User: My target is the ribonucleotide reductase stimulatory protein from Bacillota: MKIAFYSITGQTKRFIKKTELQAYEISDTDPDYEMGAPYVLVVPAYDDDMMDAVIDFLNYKSNAQNLVGVAGGGNRNFNDLYIHTAKDIARGLNVPVIFDFEFNGTDSDVKNFRKVVEQLESKQSRYRQSNIL

The starting design is a 77-residue minibinder: NRIQRTEKLITLFQELMVTLAGMKQRAKRDLAQTSDGDERAALIAAIKQNHDSFHAVKRKVKSAKKVLARLRAAAAQ

Predicted starting complex, target first:
Amino acid sequence: MKIAFYSITGQTKRFIKKTELQAYEISDTDPDYEMGAPYVLVVPAYDDDMMDAVIDFLNYKSNAQNLVGVAGGGNRNFNDLYIHTAKDIARGLNVPVIFDFEFNGTDSDVKNFRKVVEQLESKQSRYRQSNIL
Amino acid sequence: NRIQRTEKLITLFQELMVTLAGMKQRAKRDLAQTSDGDERAALIAAIKQNHDSFHAVKRKVKSAKKVLARLRAAAAQ
């Protein structure tokens, strides 16, 4: 399972580094990169005008069609706005929010995220075998 | 337009840097007035987090300014 992520202050990047999973970092200024296969997206929560690079990435070639889930990094002190960027993307592209974590994640968050990604990989393999898509 | 988007990005990141610097200074003032060990540890962590975040965003601004210069040069040709 491929991973794409965006990080503004470094918190999401630190989370991804701790997972030791291979991931593509979305560029602030040159986001036009095609994943080319099923992937999950990991994003922080910021106002929409801070997330232009993520939107451009999602609109590039097959990236919207290949998205299978979104994970959000945030701060629970925002209450209803907790991980709102991930929630909004997931709703707009009709994919699940698969995971959430605060700041750069606890050791438990890292372990649990790896499990979620592994489970998604297993589902994608069974789906392809069943439906020949 | 890429030039306008990059200019907007630089402005937004610079505003975030001001916010992060203010949060760091607030946490430093609070630390000076706090004696509880757990509260002090949380403030020390917040100071470091805002410091690291400020410099992460500063690096993004520097990089975006380089990209903006290249885009402007290309548009002039």
């Amino acid at each position: 399972m491929k991973i794409a992520f965006y990080s503004i202050t470094g918190q999401t990047k630190r989370f991804i580094k701790k997972t030791e999973l291979q991931a593509y970092e979305i560029s602030d200024t040159d986001p036009d990169y095609e994943m080319g296969a099923p992937y999950v997206l990991v994003v922080p929560a910021y106002d929409d005008d801070m997330m232009d690079a993520v939107i451009d990435f999602l609109n590039y070639k097959s990236n919207a069609q290949n998205l299978v889930g979104v994970a959000g990094g945030g701060n629970r002190n925002f209450n209803d706005l907790y991980i709102h960027t991930a929630k909004d993307i997931a709703r707009g592209l009709n994919v699940p929010v698969i995971f959430d974590f605060e700041f750069n994640g606890t050791d438990s968050d890292v372990k649990n995220f790896r499990k979620v990604v592994e489970q998604l990989e297993s589902k994608q393999s069974r789906y392809r075998q069943s439906n020949i898509l | 337009n890429r030039i306008q988007r990059t200019e907007k990005l630089i402005t937004l990141f610079q505003e975030l840097m001001v916010t992060l610097a203010g949060m760091k200074q607030r946490a430093k003032r609070d630390l000076a007035q706090t004696s509880d060990g757990d509260e002090r540890a949380a403030l020390i962590a917040a100071i470091k987090q805002n410091h690291d975040s400020f410099h992460a965003v500063k690096r993004k601004v520097k990089s975006a300014k380089k990209v903006l210069a290249r885009l402007r040069a290309a548009a002039a040709q």

How does it sit on the target?

Model: All structures and binding effects here are computed, not measured. The binder uses two helices. On the first, R5 and K8 form salt bridges with target D56 and D52, respectively, and R2 hydrogen-bonds to the backbone of target T29. Binder L9, L12 and F13 cover a patch formed by target D28, D49 and M50.

On the second helix, S53, A56 and V57 line the target loop carrying I8 and T9, while K60 links that loop to target D28. Toward either end, binder Q49 meets target F103 and binder V67 meets target T29. Each variant is ranked against the reference, meaning the best design so far.

User: Binder F13 rests against target D28 and M50. If I introduce F13→I, what happens to binding?

Model: Predicted binding drops sharply, and no reliable bound arrangement emerges. The smaller, branched isoleucine probably cannot fill the space the aromatic ring occupies.

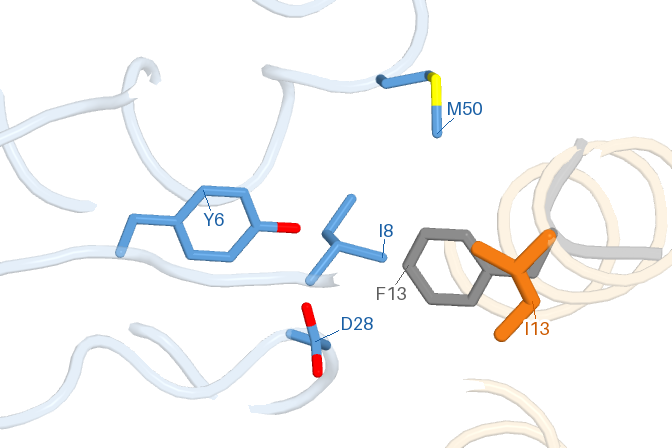
F13→I, with the old side chain gray, the new one orange, and target Y6, I8, D28 and M50 blue. Only one of the repeated predictions is pictured each time, with dashes for its possible hydrogen bonds; a bond that most other predictions lack is treated as absent in the text.

User: Binder V18, on the first helix, has no steady target contact. Up, down or flat for V18→A?

Model: Flat, by prediction. Alanine finds no partner either, which suggests the position lies outside the interface. V18 stays.

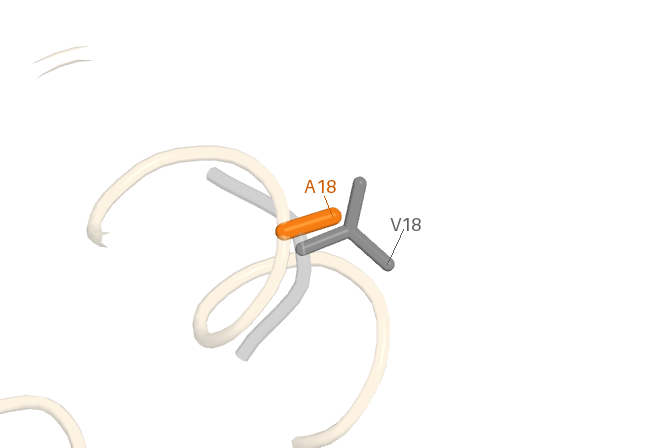
V18→A, with no target residue close enough to draw.

User: Binder R5 pairs with target D56. R5→L: keep or toss?

Model: Toss; modelled binding is far worse, and the binder cannot be placed with confidence. Leucine has no charge to offer this acidic target helix, so the missing salt bridge is the likely cause.

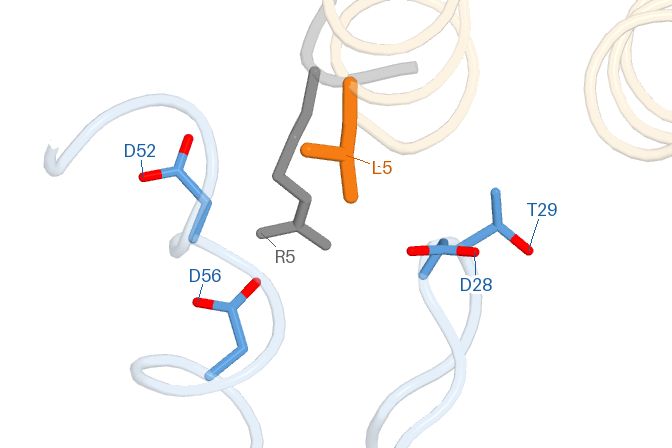
R5→L beside target D28, T29, D52 and D56.

User: Binder Q49 leans on target F103. What's the verdict on Q49→M?

Model: Favourable: predicted binding improves, and this becomes the reference. Methionine retains target F103 and adds target Q11. A flexible, nonpolar chain plausibly suits the aromatic ring better than an amide does.

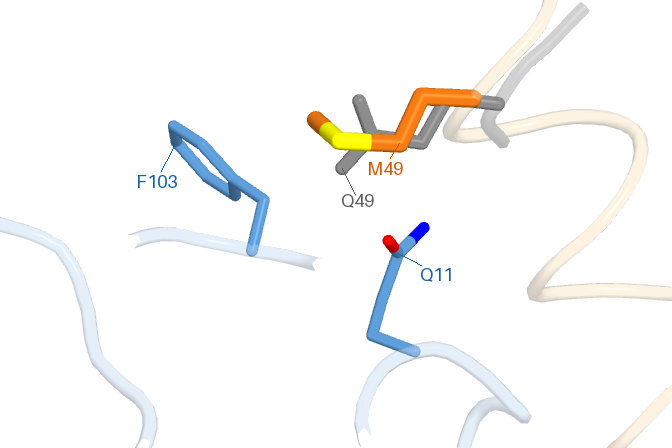
Q49→M beside target Q11 and F103.

User: Binder K8 has a salt bridge to target D52. What happens with K8→L?

Model: Binding is predicted to decrease. Leucine makes no lasting target contact, presumably because a purely hydrocarbon side chain has little to offer the nearby aspartates.

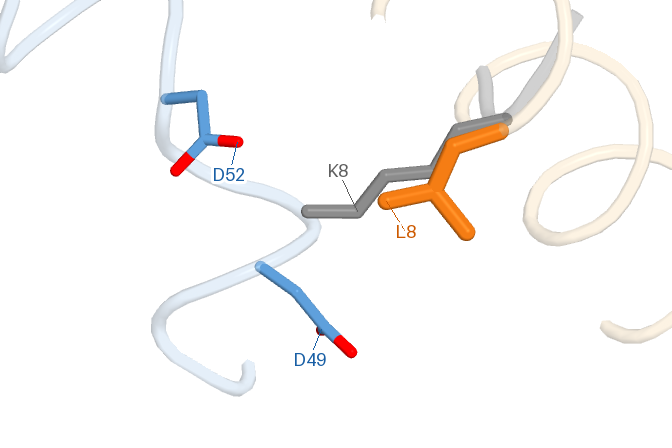
K8→L beside target D49 and D52.

User: Binder A56 sits against target T9. Does A56→V send binding up, down or flat?

Model: Up, in the prediction, so V56 joins M49 in the reference. Valine still meets target T9 and may cover it more fully. Elsewhere, binder K8 gains contact with target D49, while binder F13 and V57 ease off target I8.

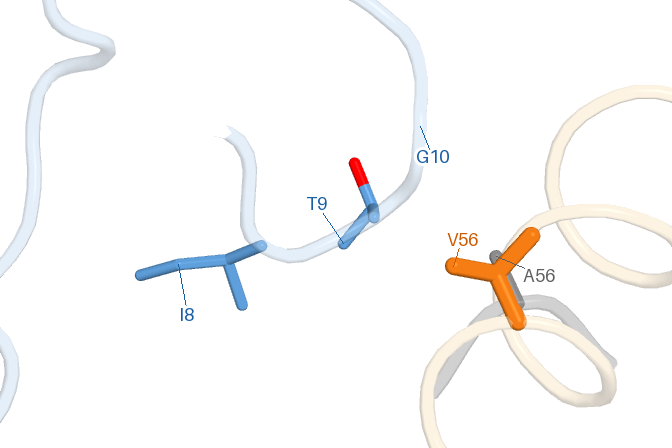
A56→V beside target I8, T9 and G10.

User: Next door, binder V57 now rests on target T9. Keep or toss V57→S?

Model: Toss; computed binding is much weaker. Serine only grazes T9, and binder F13 trades target D28 for I8. A small polar group seems to leave this loop poorly supported.

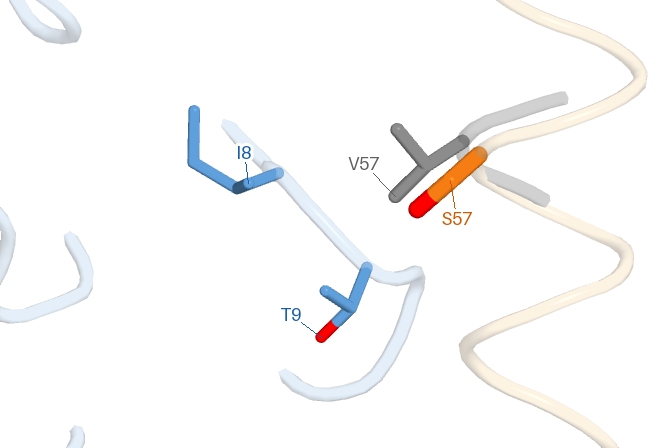
V57→S beside target I8 and T9.

User: Binder K8 now touches target D49 as well as pairing with D52. Your verdict on K8→H?

Model: Neutral, with predicted binding about unchanged, so K8 stays. Histidine merely brushes target D49, so the salt bridge appears dispensable. Its polarity may suit these acidic surroundings better than leucine does.

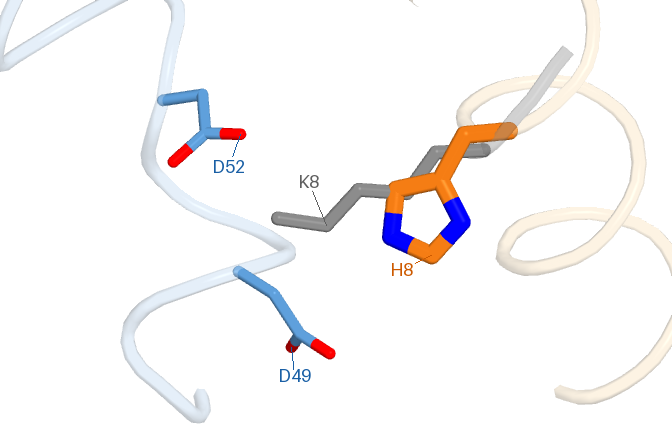
K8→H beside target D49 and D52.

User: Binder L9 lies against target D28. Suppose I introduce L9→Y?

Model: Expected binding falls steeply. Tyrosine keeps D28 and reaches target D52 and A53, hydrogen-bonding to their backbones, but binder V67 loses target T29. The added contacts don't explain the result; perhaps the bulky ring shifts how the binder sits.

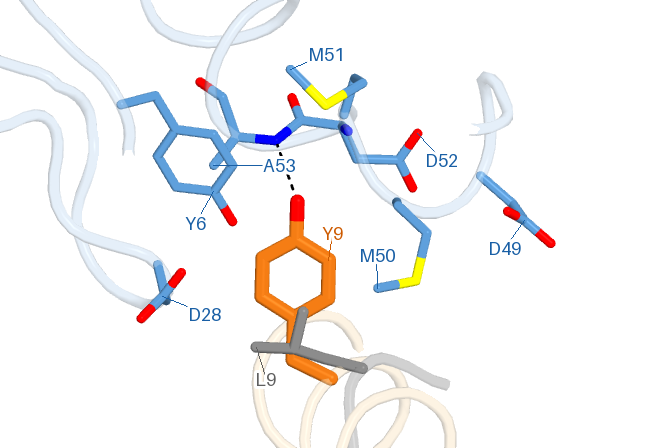
L9→Y among target residues including D28, M50, D52 and A53.

User: Binder L16, on the first helix, lightly touches target I8, T9 and M50. Up, down or flat for L16→D?

Model: Far down, by prediction, with no dependable placement of the binder. Burying a carboxylate among largely nonpolar neighbours is probably costly, even where the original contacts are light.

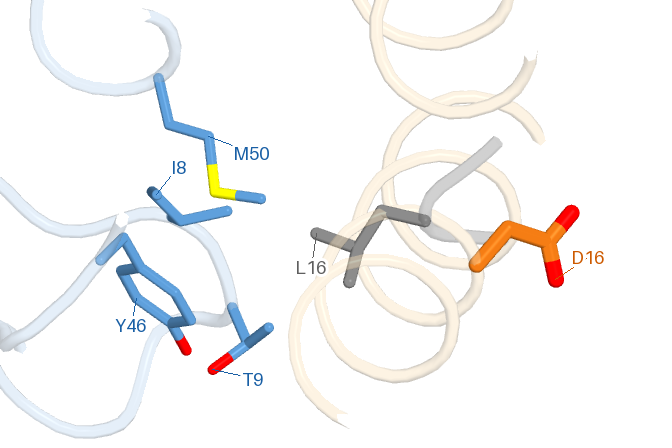
L16→D beside target I8, T9, Y46 and M50.

User: Back to binder F13, against target D28 and M50. F13→L: keep or toss?

Model: Toss; predicted binding worsens greatly. Leucine only skims target I8 and M50. Together with isoleucine, this suggests that hydrophobicity is not enough and the ring's size and shape matter.

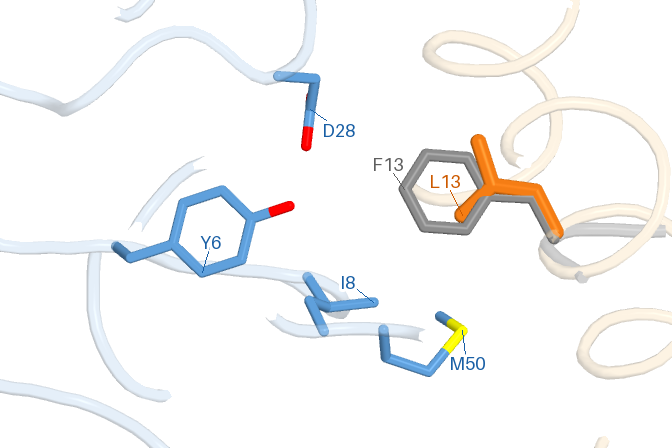
F13→L beside target Y6, I8, D28 and M50.

User: Binder S53 presses on target T9. What's the verdict on S53→G?

Model: Favourable: modelled binding improves, and G53 enters the reference. Glycine hardly touches T9, but binder V57 regains target I8. Although glycine usually destabilises a helix, removing the side chain may let this one settle closer to the loop.

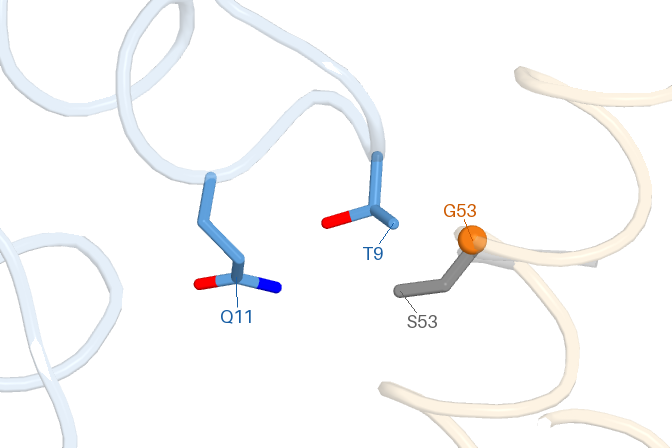
S53→G beside target T9 and Q11.

User: The binder's own D52, on the second helix, has no regular target partner. What does D52→E do to binding?

Model: Predicted binding stays put, and so does the reference. Glutamate just reaches target R14, apparently too loosely for a useful charge pair, while binder K8 loses target D49.

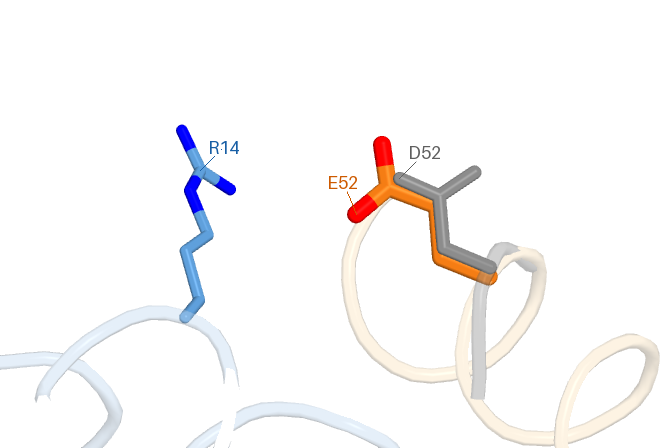
Binder D52→E beside target R14.

User: Binder M49 contacts target Q11 and F103. Is M49→L up, down or flat?

Model: Flat, as computed. Leucine holds both contacts, so either nonpolar side chain seems adequate. The reference retains M49.

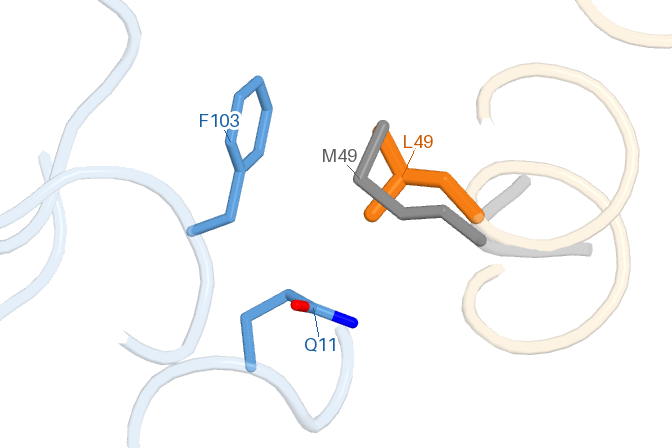
M49→L beside target Q11 and F103.

User: Binder L12 covers target D49 and M50. Keep or toss L12→R?

Model: Either; expected binding is about the same, and L12 stays. Arginine forms salt bridges with target D47 and D49 and still meets target M50, which binder L16 now contacts more firmly. The cost of stripping water from those charges may cancel the gain.

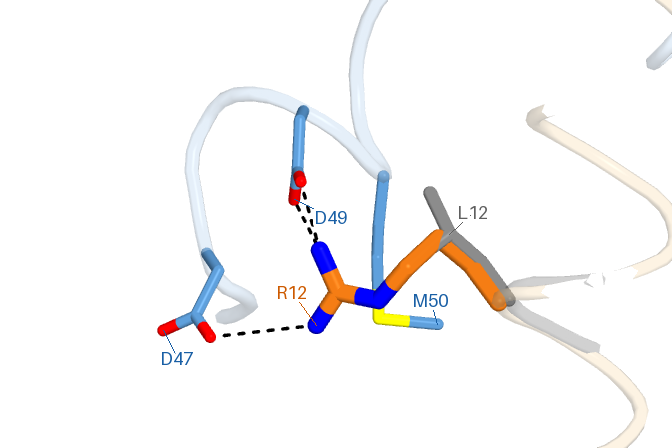
L12→R beside target D47, D49 and M50.

User: Binder K60 hydrogen-bonds to the target's S7 backbone, lies against its I8 and D28, and forms a salt bridge with that aspartate. The verdict on K60→R?

Model: Unfavourable, with far weaker predicted binding. Arginine keeps the salt bridge, S7 bond and I8 contact, and adds hydrogen bonds to target Y6 and the I8 backbone, but loses the packing against D28. These contacts hardly explain so large a drop; the broader head may fit awkwardly.

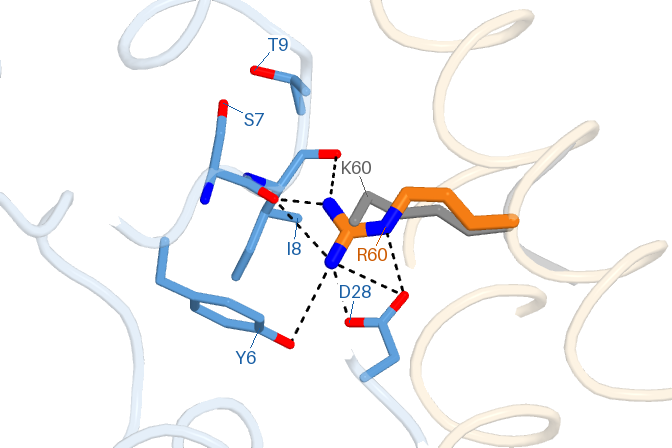
K60→R beside target Y6, S7, I8, T9 and D28.

User: Binder V56 now touches target T9 and G10. What happens if I introduce V56→I?

Model: Modelled binding holds about level, so V56 remains. Isoleucine keeps T9 but not G10, and its extra carbon seems to add nothing useful.

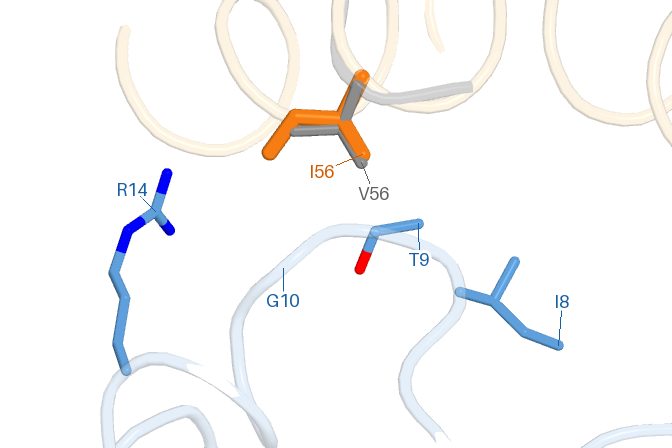
V56→I beside target I8, T9, G10 and R14.

User: From the same valine, on target T9 and G10, is V56→S up, down or flat?

Model: Down, according to the prediction. Serine touches T9 and hydrogen-bonds to its backbone, but binder K8 loses target D49 and binder L16 loses target Y46. Since valine outranks alanine and matches isoleucine, nonpolar bulk probably counts for more than that bond.

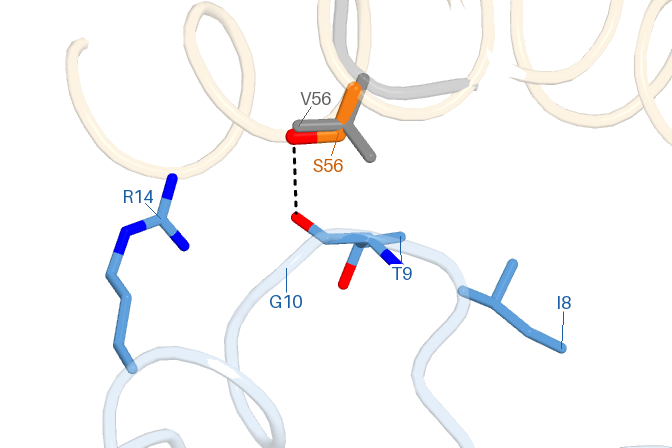
V56→S beside target I8, T9, G10 and R14.

User: Binder A64, on the second helix, only grazes target T29. A64→H: keep or toss?

Model: Toss; computed binding is far worse. Histidine presses on target D28 and T29, but binder R2 loses its bond to T29 and binder L9 leaves D28. Binder K8 also switches its salt bridge from target D52 to D49. The ring may act as a wedge, displacing the first helix.

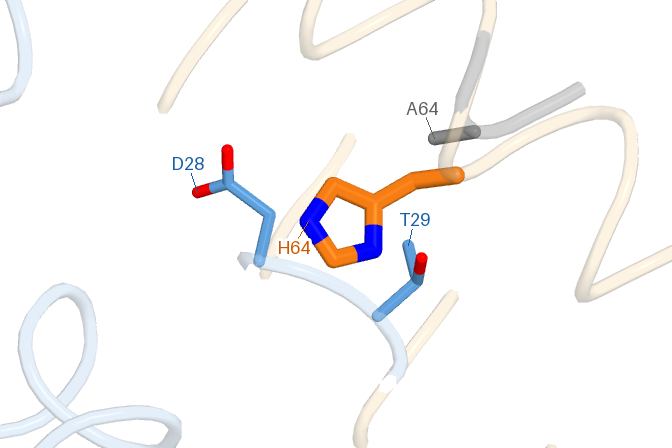
A64→H beside target D28 and T29.

User: Which design ranks best overall?

Model: The one combining the replacements Q49→M, S53→G and A56→V: NRIQRTEKLITLFQELMVTLAGMKQRAKRDLAQTSDGDERAALIAAIKMNHDGFHVVKRKVKSAKKVLARLRAAAAQ

Its predicted binding is far better than the starting design's, and its interface is modelled with confidence.

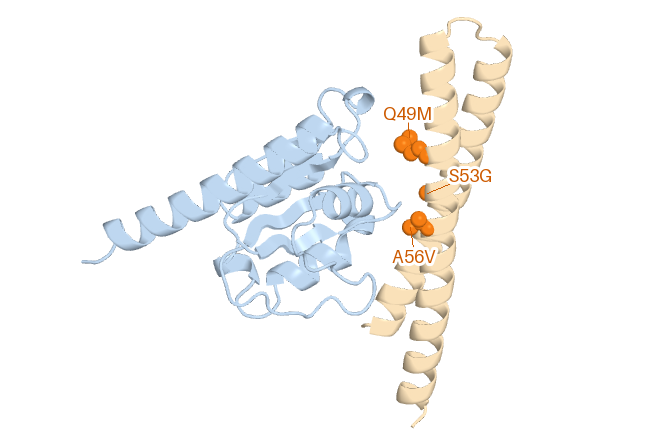
The whole final complex, with the target pale blue, the binder pale orange and side chains that differ from the start as orange spheres.

User: So what does this target want from a binder?

Model: The predictions favour a close, mostly nonpolar fit along the target loop from I8 to G10. On the binder, that means glycine at 53, valine or isoleucine at 56, and valine at 57; serine ranks lower at all three. Methionine or leucine at binder position 49 suits target Q11 and F103.

Around target D28 and M50, they favour binder F13, L9, L16 and K60, with R5 pairing with target D56. Even conservative replacements at binder 13 and 60 are predicted to cost heavily. There is more freedom at binder 8, which takes lysine or histidine but fares worse with leucine, and at 12, which takes leucine or arginine. Binder 18 and 52 tolerate the replacements tried.

On the binder, the predictions argue against removing the charge at 5, putting an acid at 16, or adding a ring at 9 or 64. Extra hydrogen bonds and salt bridges do not by themselves improve predicted binding here; side chains sized to let both helices sit closely appear to matter more.